The starting design is a nanobody (VHH) of 121 residues, and the model finds no settled way to seat it on its target, the bacterial UPF0235 protein UR26_C0008G0009. Every structure and outcome here is computed rather than measured.

Target sequence: MAVIFEVKVVPSSGCNKWVMDKSGKLKCYLKSAPERGLANYELISLIAKALKLTKMDVEIVSGQTSRNKKVKVLADIKLSDILEKLGVKDIDLGRQGNILG

Starting nanobody: DVQLQESGGGSVQAGGSLTLSCTASGLNVRVSEMGWYRQAPGKERELIATIYFGGIMAYKDSVQGRFIITRDNTGDNTKSTVTLQMNRLKPEDTAVYYCNTKNVFTGEETWGQGTRVTVSS

Structure prediction before any mutation:
Amino acid sequence: MAVIFEVKVVPSSGCNKWVMDKSGKLKCYLKSAPERGLANYELISLIAKALKLTKMDVEIVSGQTSRNKKVKVLADIKLSDILEKLGVKDIDLGRQGNILG
Amino acid sequence: DVQLQESGGGSVQAGGSLTLSCTASGLNVRVSEMGWYRQAPGKERELIATIYFGGIMAYKDSVQGRFIITRDNTGDNTKSTVTLQMNRLKPEDTAVYYCNTKNVFTGEETWGQGTRVTVSS
């Protein structure tokens, strides 16, 4: 079973974190430089580790040179369970209160 | 309490199309994931497609490109309708299709009663 979902990446960040933005889109902050090979490898590694999968089970299937990527995960897993295992913060829009209007 | 109404099943020949619909009421739209699972005879229930309130979608790889999930959150914040357009149907798509909702904050799930889809060769 494989599932495909979208991720917006922000490279050259001081930390790794996952957030839901105000529009409900998934965003991933990466430490690696924006050079596509480094950021892509880090993204795959983070997802594989969080889901307890191997890197062979995670693939970027589109957007390799874009901040907007589609990721394929070879697992029978719901999107909401993926988000939970990634530790996505700010899922509840009313609790995104640290972001001014 | 979340309530689901499913519709749109039936029989079709291979290569045909069907549309499934699921309307959830009593839902907290902004923290919900909705979608379909299917169960063929003698097989386990499997995830087919889901869509988050913000529009993020996930598909089973074998149906991507053939099935299209869309979500309409118009109206108040307690109702949402998801639609599964199933194209280029194959006999292997024959199953009972179950609508599902999940509150991603609490983990609470609600399941539909199931809608039979039969694809004949």

Residues are numbered sequentially along each chain, without an antibody numbering scheme. Each step edits the running best, initially the starting design, and is compared with it.

The first step is Y52L/I56L, in the binder's CDR2. With no reliable starting pose, neither Tyr52 nor Ile56 can be assigned a partner. The design ranks better and becomes the running best. Leu52 now rests on the target's Leu79, while Leu56 lies against the target's Met20, Leu26, Leu79 and Leu83. These residues form a hydrophobic patch where strands meet a helix, and leucine probably suits its shape. This step alone cannot divide the credit between the edits.

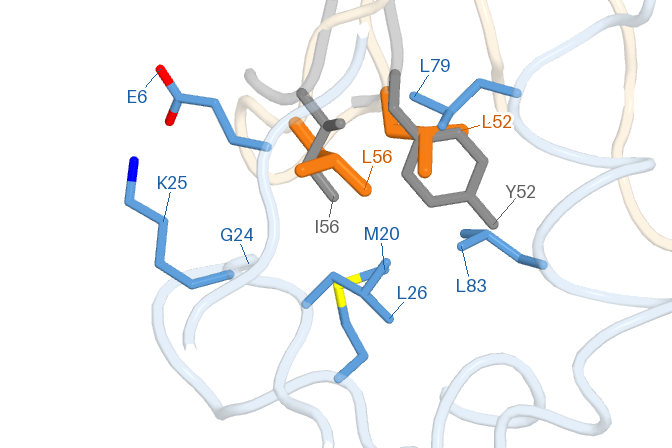
Y52L/I56L near the target's Met20, Leu26, Leu79 and Leu83, with old side chains in gray, new ones in orange and target residues in blue. These views use one predicted model apiece and draw its polar contacts as dashes; the text goes by what most predictions agree on, which may be fewer bonds.

L52R/L56F changes the same pair, replacing the leucine on the target's Leu79 and the one spanning the wider patch. Predicted affinity decreases sharply, and the binder no longer has a dependable placement. Putting a charged arginine against a nonpolar surface is a plausible cause, though the bulkier Phe56 may contribute.

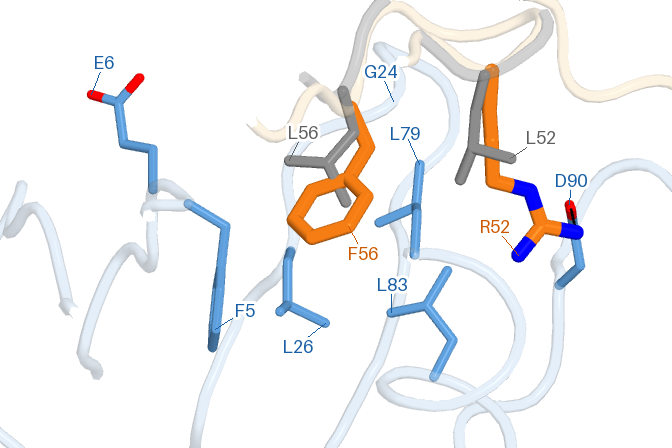
L52R/L56F beside the target's Phe5, Leu26, Leu79 and Leu83.

Next comes Y59P, at a CDR2 residue whose backbone hydrogen-bonds to the backbone of Ile4 in a target strand. The result is a large predicted loss, with no trustworthy pose. Proline has no amide hydrogen to donate and restricts the shape of the main chain, so it probably disrupts this strand-like pairing.

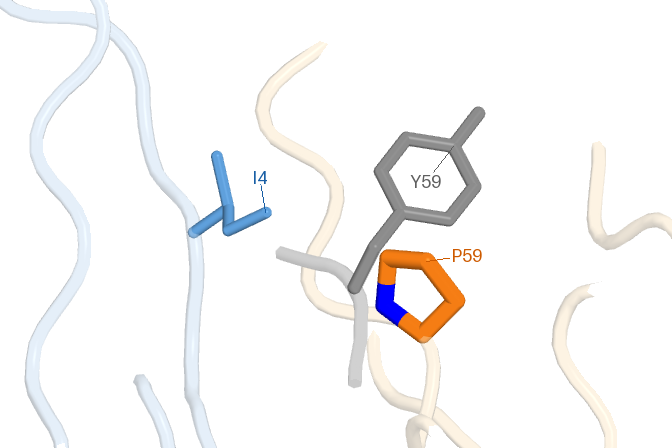
Y59P and the target's Ile4.

T50Y/F105N edits two loops at once. In CDR2, Thr50 only grazes the target's Leu79, and in CDR3, Phe105 has no lasting partner. The pair ranks far worse and leaves the binding position uncertain. A tyrosine may be too large for the space next to Leu79, but the effects of the two edits cannot be separated.

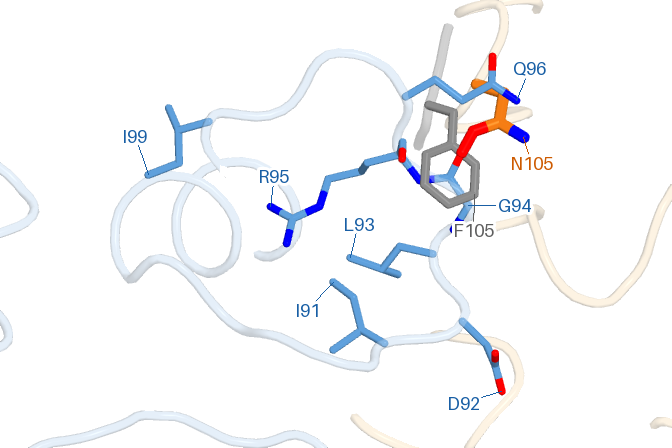
The F105N edit, with the target's Ile91, Leu93, Arg95 and Ile99.

E33L replaces a CDR1 glutamate that lies against the target's Lys78 and hydrogen-bonds to the backbone of Leu79 and Ser80, as well as to the Ser80 side chain. It is predicted to weaken binding greatly, and no clear pose survives. Backbone amides at the start of a helix often need an outside hydrogen-bond acceptor. Glutamate probably fills that role here, which leucine's side chain cannot do.

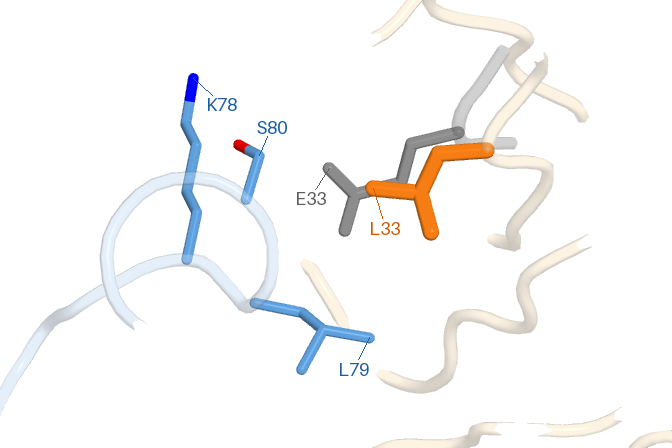
E33L next to the target's Lys78, Leu79 and Ser80.

E33V/K102R changes that glutamate together with Lys102 in CDR3, which hydrogen-bonds to the target's Ser80 and forms a salt bridge with Asp81. This combination is computed to be strongly unfavorable, and the model cannot place the binder reliably. Arginine keeps the positive charge, whereas valine, like leucine, offers no side-chain acceptor. That makes position 33 the likelier cause, although the pair does not prove it.

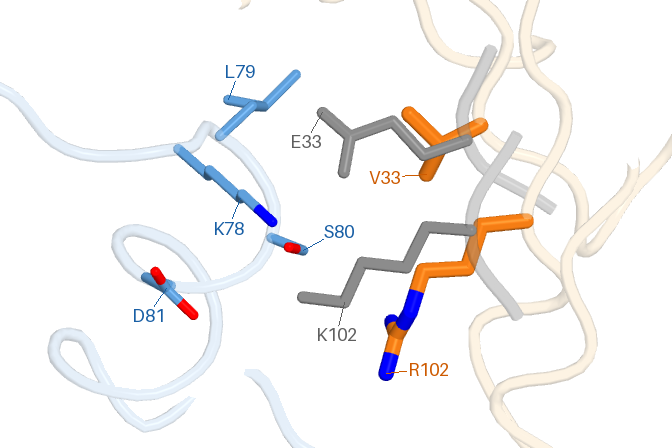
E33V/K102R with the target's Lys78, Leu79, Ser80 and Asp81.

L52T puts a smaller, more polar residue where the binder's Leu52 meets the target's Leu79. The design ranks worse, and its pose is unresolved. Threonine branches close to the backbone and has less reach, so it probably covers Leu79 poorly.

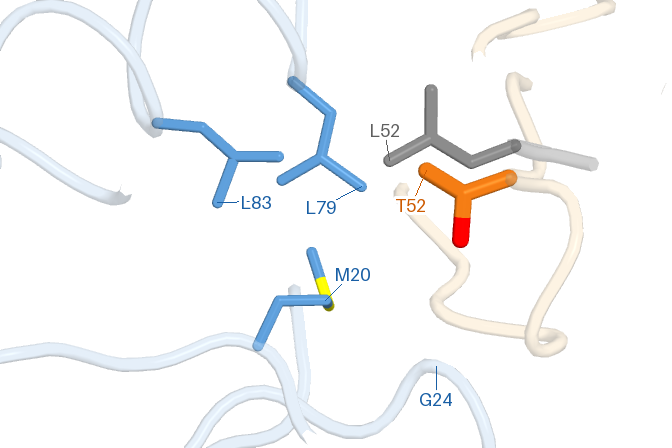
L52T near the target's Met20, Leu79 and Leu83.

L52M/N100R alters the same contact with Leu79 and also replaces Asn100, a CDR3 residue that hydrogen-bonds to the target's Lys78. Predicted affinity falls steeply, with no firm pose to inspect. Methionine is a fairly mild replacement for leucine, while arginine brings a long, positive side chain toward a lysine. Repulsion or crowding there is a reasonable guess, but neither edit is tested alone.

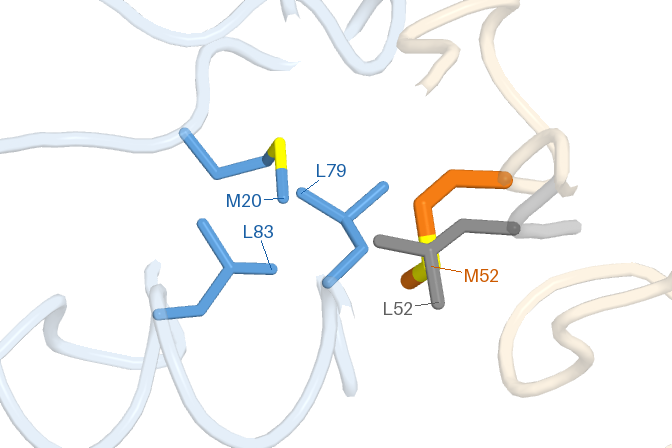
The L52M edit, with the target's Met20, Leu79 and Leu83.

F53N/G107R replaces Phe53 in CDR2, which leans on the target's Leu93, and Gly107 in CDR3, which makes no consistent contact. The outcome is a predicted gain, and both edits join Y52L/I56L in the running best. Asn53 has no regular partner, but Arg107 forms salt bridges with Asp81 and Glu84 on the target's helix. Matching that acidic face is an appealing explanation, though removing the aromatic ring at position 53 could also matter.

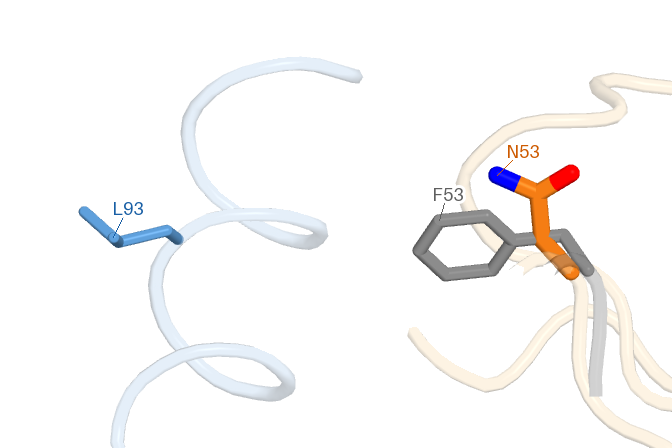
The F53N edit and the target's Leu93.

A58S adds a hydroxyl to a CDR2 alanine that sits against the target's Leu79. The design ranks far worse, and the pose shifts. Ser58 lies on the target's Val3 instead, and the binder loses the Glu33 bond to the Leu79 backbone, the Tyr37 contact with Lys78 and the Leu56 contact with Met20. New contacts from the binder's Arg30 to Asp21 and Asp90, and from its Leu47 to Met1, do not compensate. The snug, nonpolar spot beside Leu79 seems to tolerate a hydroxyl badly.

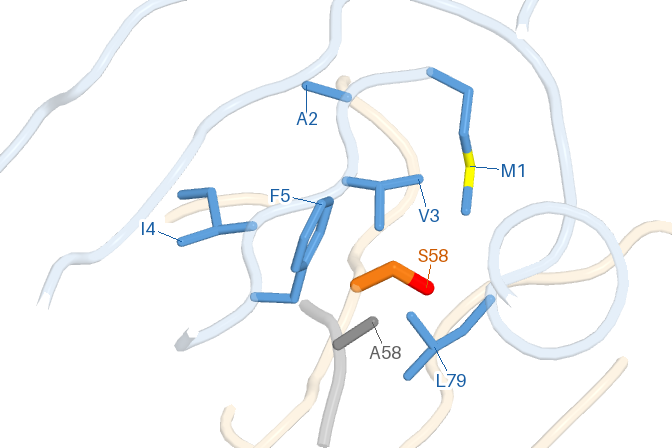
A58S among the target's Val3, Ile4, Phe5 and Leu79.

N28S changes a CDR1 asparagine with no persistent contact on the target. Predicted affinity decreases. Ser28 also lacks a partner, while elsewhere the binder's Arg30 gains a salt bridge with Asp90, its Leu56 leaves Met20 and its Asp61 leaves Ile4. Contacts at the edited position do not explain the loss, which may come indirectly through the shape of the loop.

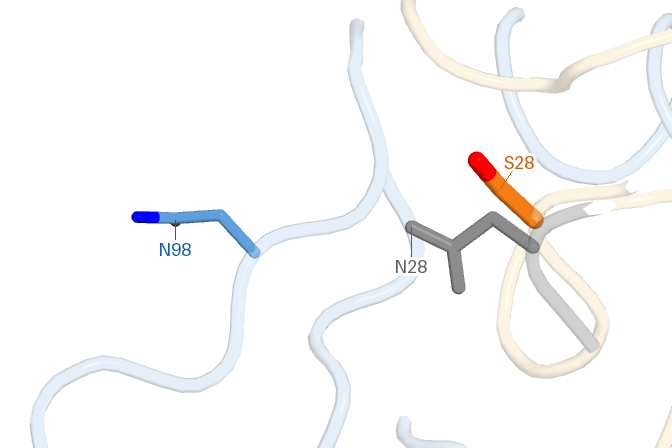
N28S shown with the target's Asn98.

L56I restores the starting residue where the binder's Leu56 touches the target's Met20, Leu26, Leu79 and Leu83. The reversal is computed to be unfavorable. Ile56 reaches only Lys25 and Leu26, and the binder's Tyr37, Ala58 and Asp61 lose contacts, although its Arg30 and Phe105 gain some. Because the two side chains are isomers, shape is the likely issue: leucine branches farther from the backbone and appears to reach across the patch better. This suggests that I56L contributed to the first step's gain.

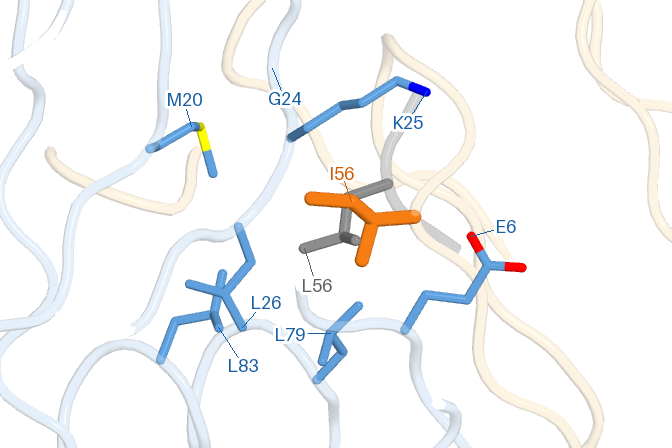
L56I near the target's Met20, Lys25, Leu26, Leu79 and Leu83.

E33N/E109Q swaps two of the binder's acids for neutral amides. Glu33 bonds to the target's Leu79 and Ser80, and Glu109 in CDR3 forms a salt bridge with Lys78. A large predicted loss follows. Asn33 merely brushes the target's Gly101, Gln109 has no stable partner, and the binder's Tyr37 and Asn100 both lose Lys78. The polar network at the start of the helix appears to depend on one or both carboxylates.

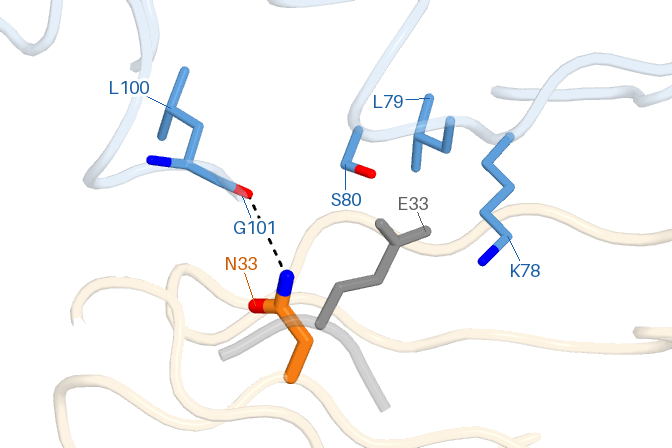
The E33N edit, with the target's Lys78, Leu79, Ser80 and Gly101.

L52F puts an aromatic ring in place of the binder's leucine on the target's Leu79. It ranks far worse and yields no convincing pose. Hydrophobic character alone is apparently insufficient. Read alongside L52T, the result suggests a site that needs leucine's reach but has little room for a broad, rigid ring.

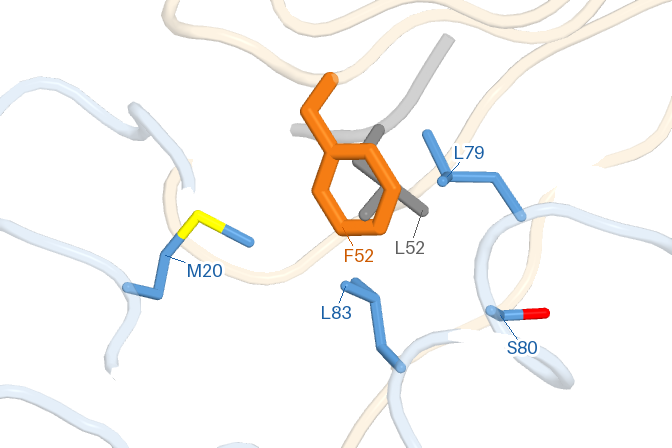
L52F beside the target's Met20, Leu79, Ser80 and Leu83.

F105E introduces an acid in CDR3, where Phe105 now makes only glancing contact with the target's Ile99. Predicted affinity increases greatly, and the edit is carried into the running best. Glu105 has no steady partner, and the only other change is that the binder's Asp61 loses contact with the target's Lys72, so the contacts do not explain the gain. Glutamate may suit a solvent-facing position better than phenylalanine, or discourage competing poses. The earlier F105N also removed the ring, but its pairing with T50Y prevents a clean comparison.

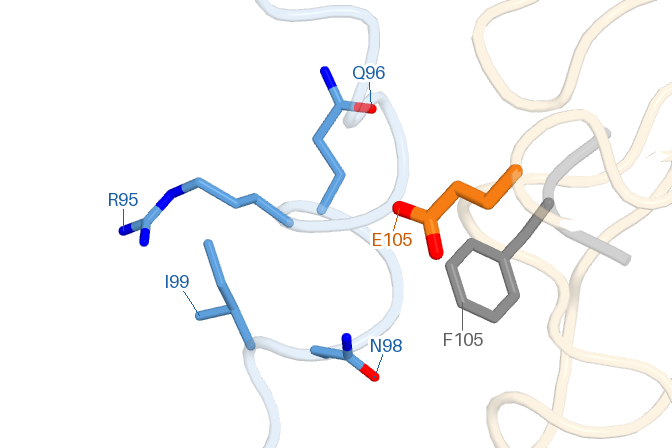
F105E with the target's Arg95, Gln96, Asn98 and Ile99.

L56F/K102R enlarges both the binder's leucine on the hydrophobic patch and its lysine on the target's Ser80 and Asp81. Together the edits are predicted to weaken binding. Phe56 keeps the leucine's partners and adds the target's Phe5, while Arg102 keeps the lysine's and adds Lys78. Meanwhile the binder's Tyr37 trades packing on Lys78 for a hydrogen bond, and its Leu47 loses that residue. The larger side chains may touch more while fitting less comfortably, but this step cannot say which is responsible.

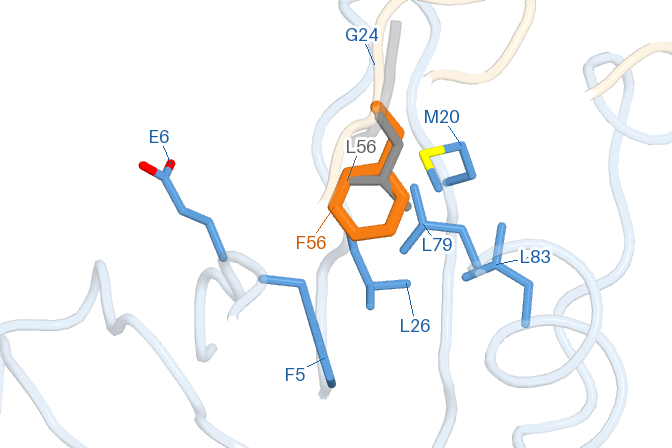
The L56F edit of L56F/K102R, with the target's Phe5, Met20, Leu26, Leu79 and Leu83.

L56F alone leaves Lys102 in place and changes only the leucine lying on the target's Met20, Leu26, Leu79 and Leu83. It ranks worse than the running best. The ring again keeps those partners and adds Phe5, while the binder's Glu33 and Lys102 gain packing contacts and its Lys60 loses the target's Met1. Phenylalanine is therefore enough to cause a predicted loss without K102R, probably because it matches the contour of the patch less well than leucine.

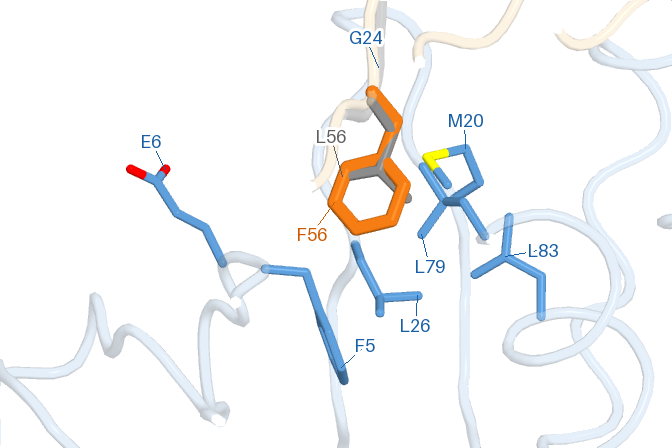
L56F on its own, near the target's Phe5, Met20, Leu26, Leu79 and Leu83.

The best design overall carries Y52L/F53N/I56L/F105E/G107R. It ranks far better than the starting nanobody, and its interface is predicted with confidence.

Final nanobody: DVQLQESGGGSVQAGGSLTLSCTASGLNVRVSEMGWYRQAPGKERELIATILNGGLMAYKDSVQGRFIITRDNTGDNTKSTVTLQMNRLKPEDTAVYYCNTKNVETREETWGQGTRVTVSS

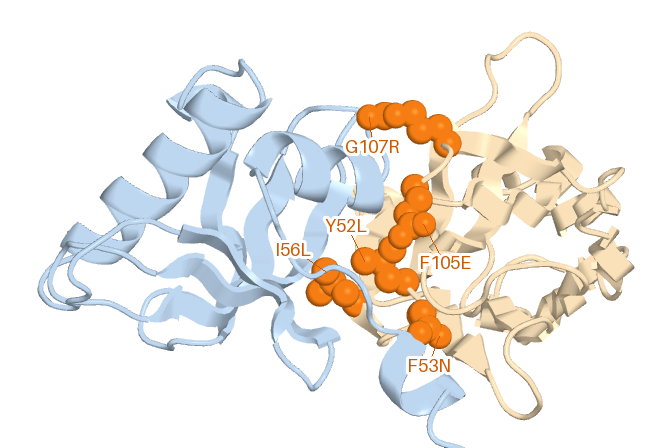
The whole final complex, with the target in pale blue, the binder in pale orange and the side chains that differ from the start as orange spheres.

Against this target, the predictions favor a compact aliphatic surface on CDR2. The binder's Leu52, Leu56 and Ala58 gather around the target's Leu79, with Leu56 extending to Met20, Leu26 and Leu83. Shape appears to count for more than added contact: leucine outranks threonine and phenylalanine at position 52, and isoleucine and phenylalanine at 56, while alanine outranks serine at 58.

Beside that patch, they favor polar side chains matched to the target's helix and the Lys78 just before it. The binder's Glu33 accepts hydrogen bonds at Leu79 and Ser80, its Asn100 and Glu109 engage Lys78, and its Tyr37 and Leu47 lie against that same lysine. Positive residues meet the acidic face, with the binder's Lys102 on Asp81 and its Arg107 on Asp81 and Glu84. Along the target's N-terminal segment, the binder's Tyr59 and Asp61 pair backbone to backbone with Ile4 and Ala2, respectively. At binder position 105, which has no lasting contact, glutamate is strongly preferred to phenylalanine for reasons that remain uncertain.

The predictions argue against removing the binder's carboxylate at 33, putting proline at 59, or bringing polar groups or aromatic bulk onto the hydrophobic patch. They also counsel care with residues such as the binder's Asn28, where an edit can lower predicted affinity even without a steady contact on the target.